# A minibinder against a GntR family regulator

A tryptophan on a β-strand marked the binding site on the target, a GntR family transcriptional regulator from Streptomycetaceae. Beside that strand lay a largely nonpolar surface, formed in good part by a long loop.

Target sequence: MLAKQGRGYFVRDQEPPRPLVRLAGTTGPDTTGLAEQGVTPSWRSQSTTEAASPQIAERLGIAPEDPVMHTSYVYLVDGEPGYLAESWEPMAVTGQALIVLPEAGPYSGIGIAARMARIGIEVGEPVEQVSARNLTRAEAQALALLPGVPALAIRRTHYDQATGRPVETADLVLPGERWATRYGRPPGA

Starting binder, 85 residues: SIFKYLSSSSKIRLYRPEDGEQVLILEYEDKDGETRYLVFYNEDGKFKADSLRDEDGNIIQKYDPDEITLTIEEIKLLIVWIVSQ

This is the structural model for those sequences.
């Protein structure tokens, strides 16, 4: 930005980030509230089994290399990449059940709480840890953004309410120029 | 059947596109050690085999839609078998 001859520079205002409502419900993929904002949410995903990394194993309370179902998501807003998620579910929880593939057939789009309810597991509100970091090169490419763009990183874990066992852990990446997280509701809303 | 070649190194991948049918890909090694991808599309709640492909994605064989099908239950059983090896 450069001023010359005493002239100021006009800096275009950026559009404010959209709110992504957290902990507001248990329905569907993590797109709650977007339709109310006139946004057409969608996603693409890839699910596969893999051996748990030491970090994922610790988060899930399982042994390293124990099998997990890993699902990667690209959430789209009006057909454009909006934010990313990775989710890991231990096969010890879901492997004997029809819900083992999160986005397969009739289970597509119903979300973790509804899927777990199909096998008698009640999950509550997840535990979320929110931090800031820059997008990695791969994340920026997937989001059609430059590397180094700041993002909110959310580490989320769902627990079986009856046993306290982790049943799913996830990493969400929200570009800060696109998203703000919102917690709570105004009274009477 | 083609499922007799599955081993612990096999993988099942499910792709859900934003605007198309779900795709299930079964990756395995055939008896000669060659990597193969068996591709299924979801039609009316069943995954129907479309093609067998080599590691470069070239079609080796096409299937008629009802020739090989997988229900969600059968996919679950395959996943359980693969991870239990």
């Amino acid at each position: 930005m450069l001023a010359k001859q005493g002239r100021g520079y006009f800096v275009r205002d950026q559009e404010p980030p959209r709110p992504l409502v957290r902990l507001a419900g248990t329905t569907g993929p993590d797109t709650t509230g977007l339709a109310e904002q006139g946004v057409t949410p969608s996603w693409r995903s890839q699910s596969t089994t893999e051996a748990a990394s030491p970090q994922i194993a610790e988060r899930l309370g399982i042994a390293p290399e124990d099998p997990v179902m890993h699902t990667s998501y690209v959430y789209l807003v009006d057909g454009e990449p909006g934010y990313l998620a990775e989710s890991w579910e231990p096969m010890a929880v879901t492997g004997q059940a029809l819900i083992v593939l999160p986005e397969a057939g009739p289970y597509s789009g119903i979300g973790i709480a509804a899927r777990m309810a199909r096998i008698g597991i009640e999950v509550g509100e997840p535990v979320e840890q929110v931090s800031a970091r820059n997008l990695t090169r791969a994340e920026a490419q997937a989001l059609a953004l430059l590397p180094g763009v700041p993002a909110l990183a959310i580490r989320r874990t769902h627990y079986d309410q009856a046993t306290g066992r982790p049943v799913e852990t996830a990493d969400l990446v929200l570009p800060g120029e696109r998203w703000a997280t919102r917690y709570g509701r105004p009274p009477g809303a | 059947s083609i499922f007799k070649y599955l081993s612990s190194s096999s993988k099942i991948r499910l792709y859900r596109p934003e605007d198309g049918e779900q795709v299930l890909i079964l990756e395995y090694e055939d008896k000669d050690g060659e990597t193969r991808y068996l591709v299924f599309y979801n039609e009316d709640g069943k995954f129907k085999a479309d093609s067998l492909r080599d590691e470069d994605g070239n079609i080796i064989q096409k299937y008629d839609p009802d020739e090989i099908t997988l229900t969600i239950e059968e996919i679950k059983l395959l996943i359980v078998w693969i991870v239990s090896q």

All structures and effects on binding described here were computational judgments from a model of the complex, and none was measured. Each trial made one swap in the parent, meaning the best design up to that point.

In the starting model, the binder's first strand paired with the target strand through the backbones of binder Ile12, Leu14 and Arg16. Binder Glu18 formed a salt bridge with target Arg44, and binder Gln22 reached the long loop. The binder's helix laid Ile72, Glu73, Lys76, Ile79 and Val83 across the neighboring surface.

## The paired strand and the middle of the helix

Trial 1 evaluated Arg16→Tyr in the binder's first strand, and this binder was predicted to bind far more weakly than the parent. Arg16 had rested against target Trp43 and hydrogen-bonded to its backbone and to target Ser108, while pairing main chains with target Ser45. With tyrosine, the model could not place the binder reliably. A rigid, neutral ring was probably a poor substitute for a flexible chain with a positive tip.

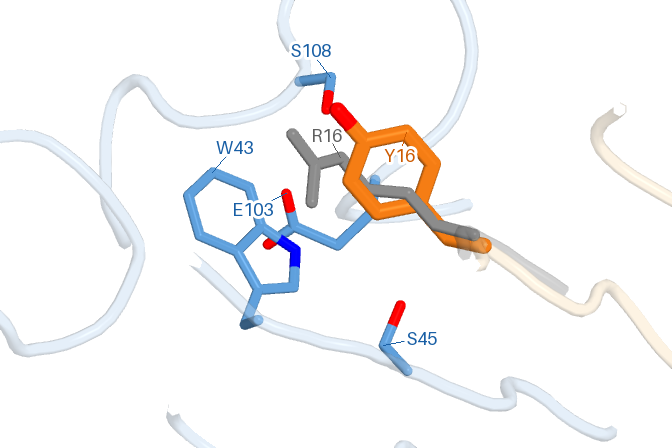
Binder Arg16→Tyr, with the old side chain in gray, the new one in orange, and target Trp43, Ser45, Glu103 and Ser108 in blue. Dashes in these pictures mark polar contacts in a single prediction; a bond that most other predictions lack is treated as absent in the text.

In trial 2, the call for Ile79→Lys in the binder's helix was that predicted binding went sharply down. Ile79 had nestled among target Met69, Met91, Val100 and Leu101, whereas the lysine variant gave no trustworthy arrangement of the complex. The likely cause was the cost of putting a polar, charged group among side chains that offered it no partner.

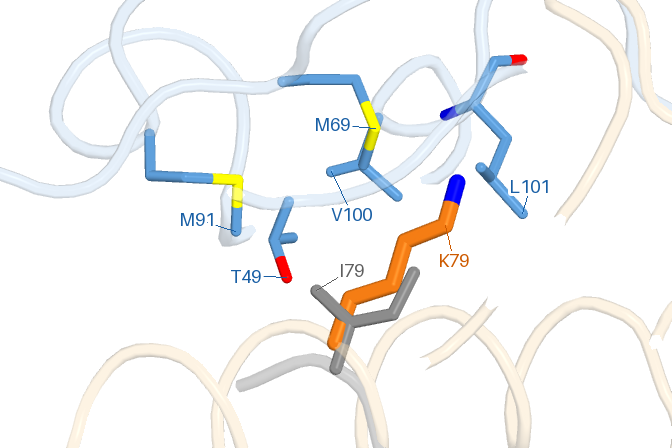
Binder Ile79→Lys, laid onto the parent's pose, with target Thr49, Met69, Met91, Val100 and Leu101.

Carrying Tyr15→Thr in its first strand, the binder of trial 3 was essentially unchanged in predicted binding, and the swap was not kept. Both side chains only grazed target Ser45 and Gln46, which suggested that the ring contributed little. Elsewhere, binder Ile12 gained a backbone hydrogen bond with target Thr49, while binder Gln22, Ile72 and Lys76 lost some contact with the long loop.

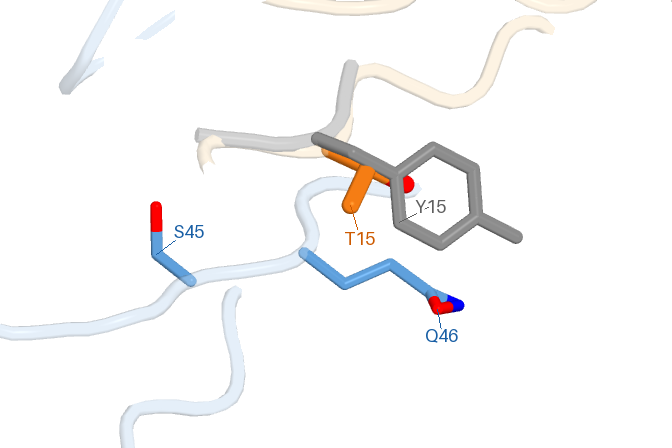
Binder Tyr15→Thr beside target Ser45 and Gln46.

In trial 4, the computed binding outcome for Val80→Leu in the helix, compared with the parent, was a large gain. Valine had scarcely reached target Gly95 and Gln96, but leucine settled against both. Glycine leaves its backbone exposed, and the longer side chain plausibly covered that patch better. Binder Lys76 also gained a hydrogen bond to the Gln96 backbone and binder Arg16 met target Glu103, although Lys76 drew away from target Leu98 and binder Ile79 from target Val100. The Leu80 design became the parent.

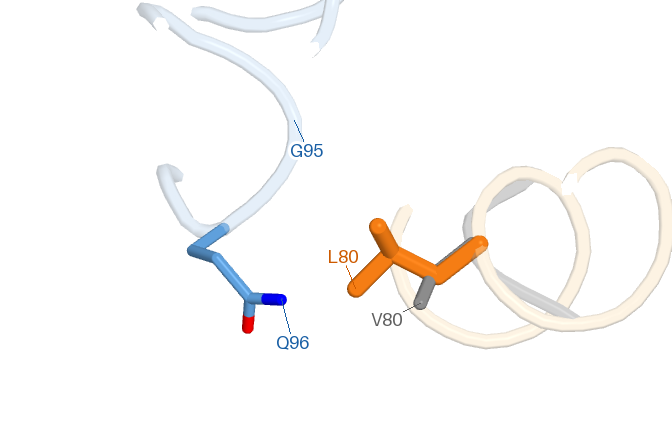
Binder Val80→Leu beside target Gly95 and Gln96.

For Arg13→Ile, the first-strand swap of trial 5, predicted affinity showed no real departure from the parent. Arginine had skimmed target Gln46, Ser47 and Thr48. Isoleucine leaned on Gln46, but binder Tyr15 lost its own packing there, so one contact may simply have replaced another. Arg13 stayed.

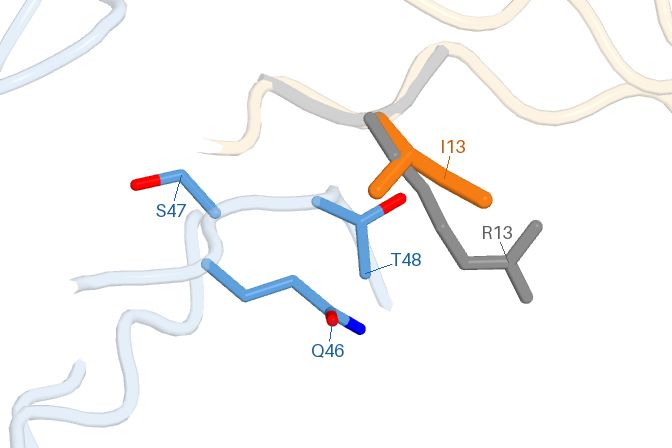
Binder Arg13→Ile across from target Gln46, Ser47 and Thr48.

For binding to the target, Lys76→Leu in the helix was predicted in trial 6 to be strongly detrimental. Lysine had lain along target Gln96, Ala97 and Val100 and hydrogen-bonded to the Gln96 backbone. Leucine kept that packing and added target Leu98, but the hydrogen bond was gone. Binder Arg16 and Gln22 also lost contacts with the loop, while binder Ile12 and Ile79 gained some with target Thr49 and Val100, respectively. Extra nonpolar contact apparently could not replace an amine able to bond to the loop's backbone.

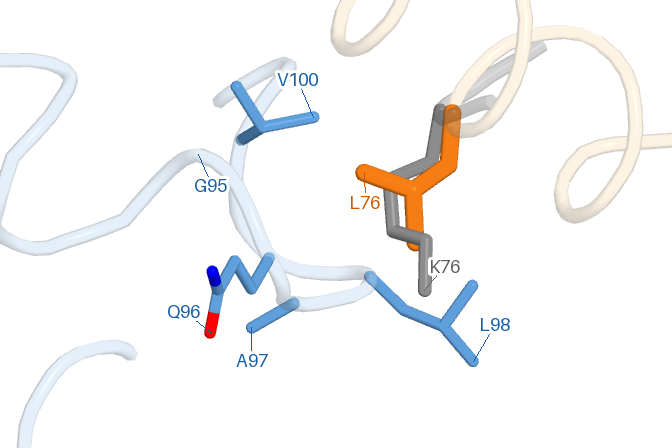
Binder Lys76→Leu with target Gly95, Gln96, Ala97, Leu98 and Val100.

Trial 7 tested Leu80→Ile, giving a binder expected to bind far more weakly than the parent. Both isomers sat against target Gly95 and Gln96, so the local contacts did not explain the drop, although the salt bridge from binder Glu18 to target Arg44 disappeared elsewhere. Isoleucine, like the original valine, branches next to the backbone, and that shape may have suited this helical position less well.

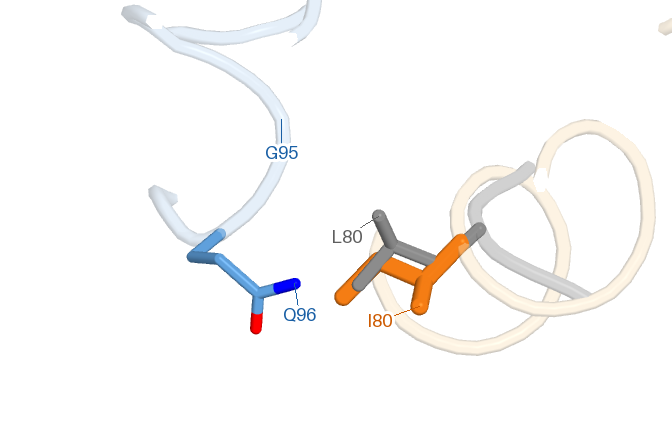
Binder Leu80→Ile next to target Gly95 and Gln96.

The computed call for Tyr15→Phe in trial 8 was that binding stayed flat. Either ring rested on target Gln46, and no other contact changed. The hydroxyl seemed dispensable, but removing it brought no advantage, so the parent kept tyrosine.

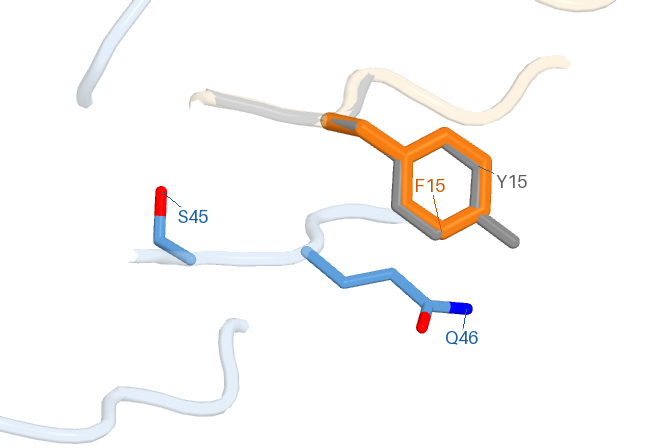
Binder Tyr15→Phe with target Ser45 and Gln46.

## Around the target loop from Leu98 to Ser108

With Ile75→Leu in its helix, the binder of trial 9 was impaired in predicted binding relative to the parent. Isoleucine had only brushed target Leu101, and leucine made fuller contact. Binder Ile79 also picked up target Met69 and Val100, and binder Val83 picked up target Met91. However, binder Lys76 lost its hydrogen bond to the backbone of target Gln96. As in trial 6, that loss may have outweighed the added packing.

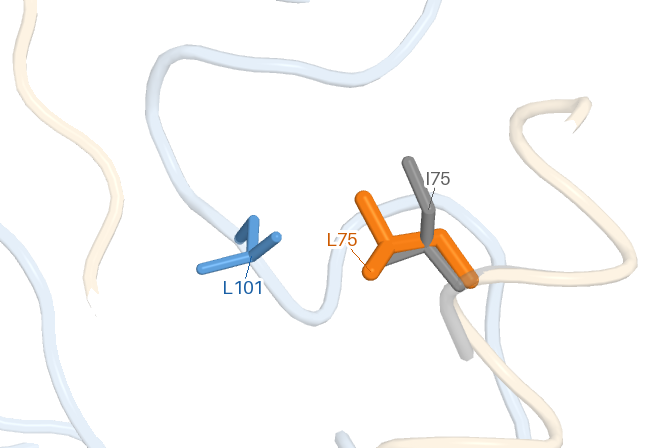
Binder Ile75→Leu beside target Leu101.

Measured against the parent's prediction, the binding outcome for Arg16→Phe in trial 10 was a large computed loss. Phenylalanine preserved the backbone pairing with target Ser45 and lay against target Glu103 and Ala104, but gave up arginine's contacts with target Trp43 and Ser108. Binder Glu18 traded its salt bridge to target Arg44 for contact with target Ser42, and binder Leu14 and Gln22 lost part of their hold on the loop. Together with the tyrosine result, this suggested that an aromatic ring could not support the polar network here.

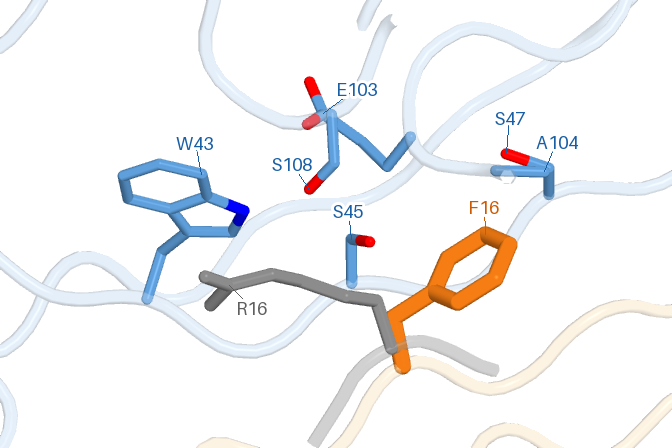
Binder Arg16→Phe among target Trp43, Ser45, Ser47, Glu103, Ala104 and Ser108.

The affinity prediction for Ile72→Leu in trial 11 was an improvement over the parent. At this helix position, isoleucine had touched target Leu98, whereas leucine reached target Pro106 and Tyr107 farther along the loop. Proline and tyrosine rings offer broad surfaces to an aliphatic side chain, and moving the branch point outward probably let the binder use them. Leu72 was carried forward with Leu80.

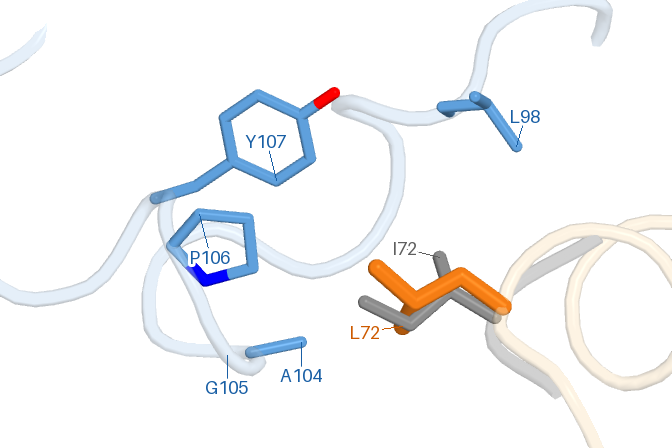
Binder Ile72→Leu with target Leu98, Ala104, Gly105, Pro106 and Tyr107.

Trial 12 evaluated Gln22→Asn in the second strand, and this binder was modelled as binding more weakly than the parent. Glutamine had hydrogen-bonded to the backbones of target Glu103 and Gly105 while lying against Ala104 between them. Asparagine held only the bond to Glu103, presumably because it was a carbon too short to span the stretch. New contacts from binder Glu18 to target Ser42 and from binder Val83 to target Met91 did not appear to compensate.

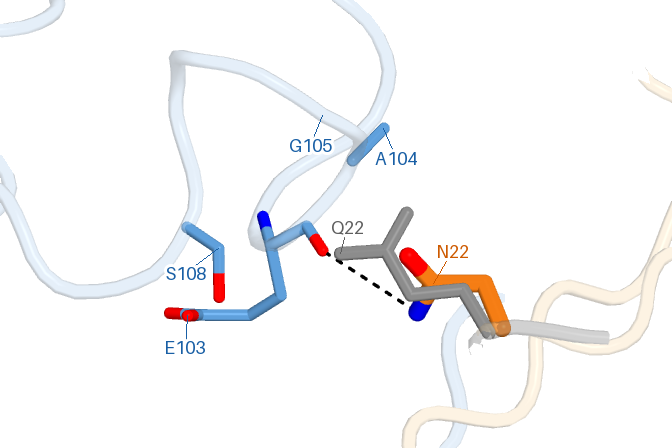
Binder Gln22→Asn near target Glu103, Ala104, Gly105 and Ser108.

For Leu72→Gln in trial 13, the call was that predicted binding went down. Leucine's packing against target Pro106 and Tyr107 gave way to glancing contact with the loop, although binder Ile79 regained target Val100. A polar amide was likely a poorer match for those rings than a hydrocarbon of similar size.

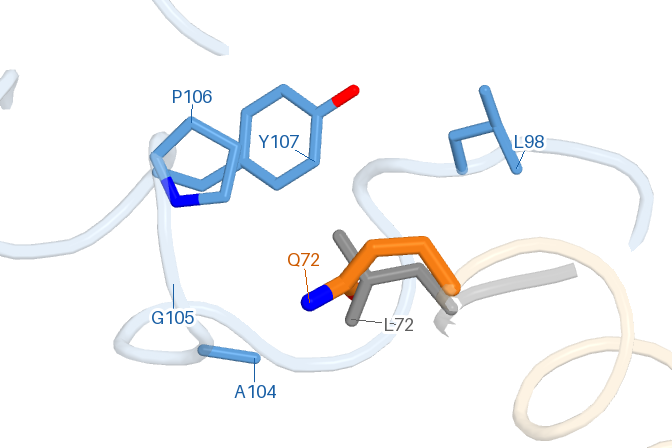
Binder Leu72→Gln with target Leu98 and the stretch from Ala104 to Tyr107.

## The Trp43 strand and the adjoining nonpolar patch

Carrying Pro17→Glu at the end of its first strand, the binder of trial 14 was improved in predicted binding. Neither residue made more than passing contact with target Trp43 and Arg44, so the effect was probably indirect. Next door, binder Arg16 gained a salt bridge with target Glu103, and binder Leu72 added contact with target Ala104. Removing proline's backbone constraint may have let the strand settle better. Glu17 joined Leu72 and Leu80 in the parent.

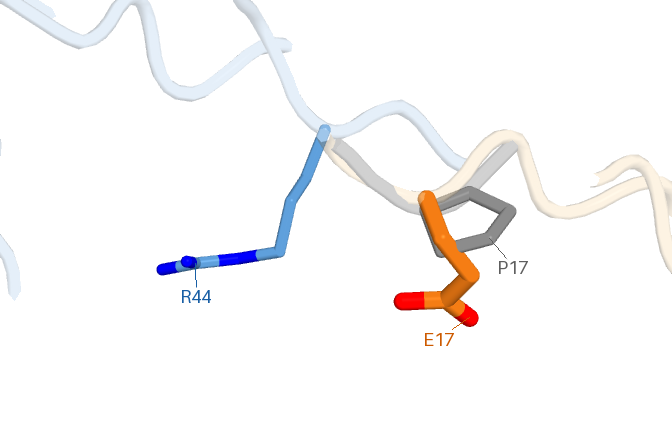
Binder Pro17→Glu beside target Arg44.

In trial 15, the modelled binding outcome for Leu14→Ser, relative to the parent, was a large loss. Leu14 had paired backbones with target Ser47 while its side chain lay against target Leu101, Glu103 and Ala104. With serine, no dependable binding pose emerged. Leucine probably tied the strand pairing to the loop surface, a job for which serine was too small and polar.

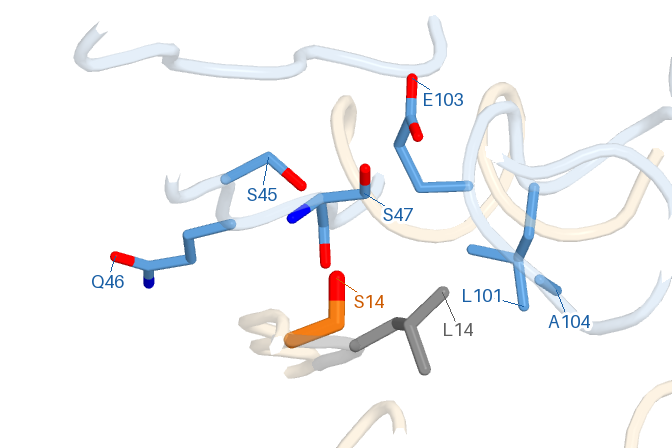
Binder Leu14→Ser, laid onto the parent's pose, with target Ser45, Gln46, Ser47, Leu101, Glu103 and Ala104.

Predicted affinity for Arg16→Lys in trial 16 did not depart appreciably from the parent's. Lysine retained the hydrogen bond to the backbone of target Trp43, the packing against Trp43 and Glu103, and the pairing with Ser45. It lacked the salt bridge to target Glu103 and the bond to target Ser108, and binder Leu72 slipped off target Ala104. A long, positive side chain reaching Trp43 thus seemed to matter more than arginine's additional bonds. The parent kept Arg16.

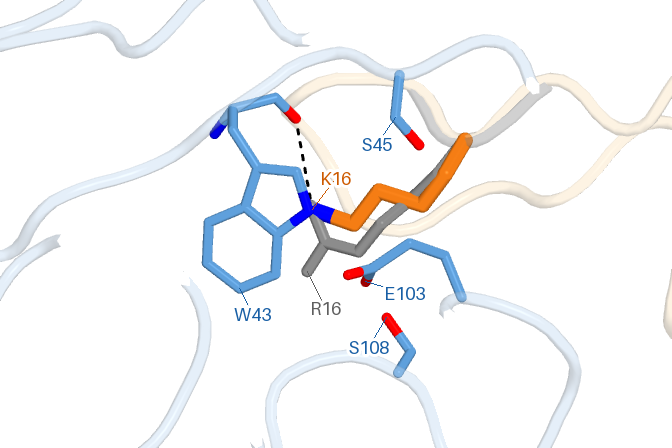
Binder Arg16→Lys with target Trp43, Ser45, Glu103 and Ser108.

For binding to the target, Tyr15→Phe was again predicted to be neutral when trial 17 made it in the newer parent. This time tyrosine had both hydrogen-bonded to target Gln46 and rested against it, and phenylalanine kept only the packing. The bond apparently added little, perhaps because water could serve Gln46 equally well. Tyr15 remained.

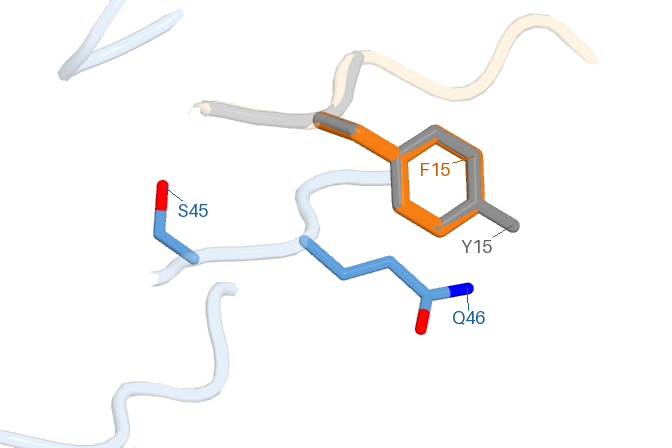
Binder Tyr15→Phe opposite target Ser45 and Gln46.

Trial 18 examined Ile79→Gln in the helix, and this binder was expected to bind more weakly than the parent. Isoleucine had contacted target Met91 and Leu101. Glutamine left them for target Thr49, and binder Leu72 lost touch with target Ala104. As with lysine earlier, a polar end group seemed ill suited to this greasy patch, and Ile79 was retained.

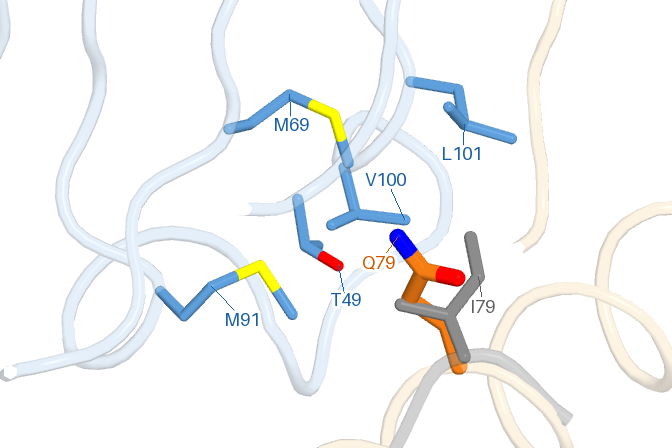
Binder Ile79→Gln among target Thr49, Met69, Met91, Val100 and Leu101.

## The whole interface

The best design overall came from trial 14 and carried Pro17→Glu, Ile72→Leu and Val80→Leu. It was predicted to bind far better than the starting binder, and its interface was modelled with confidence.

Final binder: SIFKYLSSSSKIRLYREEDGEQVLILEYEDKDGETRYLVFYNEDGKFKADSLRDEDGNIIQKYDPDEITLTLEEIKLLILWIVSQ

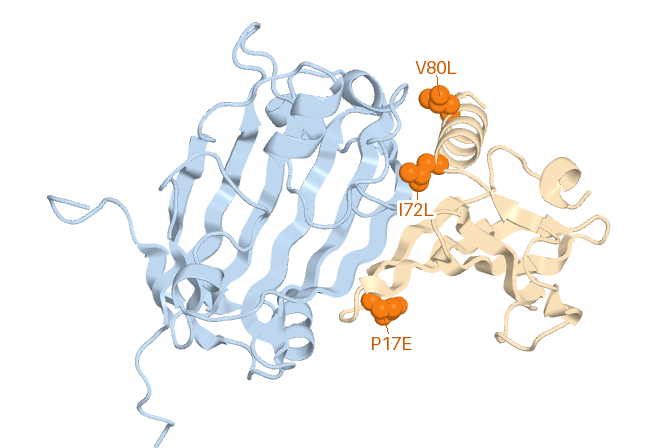
The whole final complex, with the target in pale blue, the binder in pale orange and the side chains that differ from the start as orange spheres.

Along the target strand, the predictions favored a paired binder strand with a nonpolar leucine at position 14 and a long, positive residue, arginine or lysine, at position 16 against target Trp43. Glutamate was preferred to proline at binder position 17, while positions 13 and 15 tolerated the swaps tried. At position 22, glutamine's reach suited the target backbone from Glu103 to Gly105.

On the binder's helix, the predictions favored leucine at 72 near target Tyr107, isoleucine at 79 against target Met91 and Leu101, and leucine at 80 over target Gly95 and Gln96. Among these nonpolar residues, they favored a lysine at 76 that could hydrogen-bond to the Gln96 backbone.

The choices to avoid in the binder, by these predictions, were aromatic rings at 16, polar residues at 14, 72 or 79, a shorter amide at 22, leucine at 75 or 76, and β-branched residues at 80. Added packing alone did not guarantee better predicted binding, and the favored designs covered the target's nonpolar surface while keeping their hydrogen bonds to its backbone.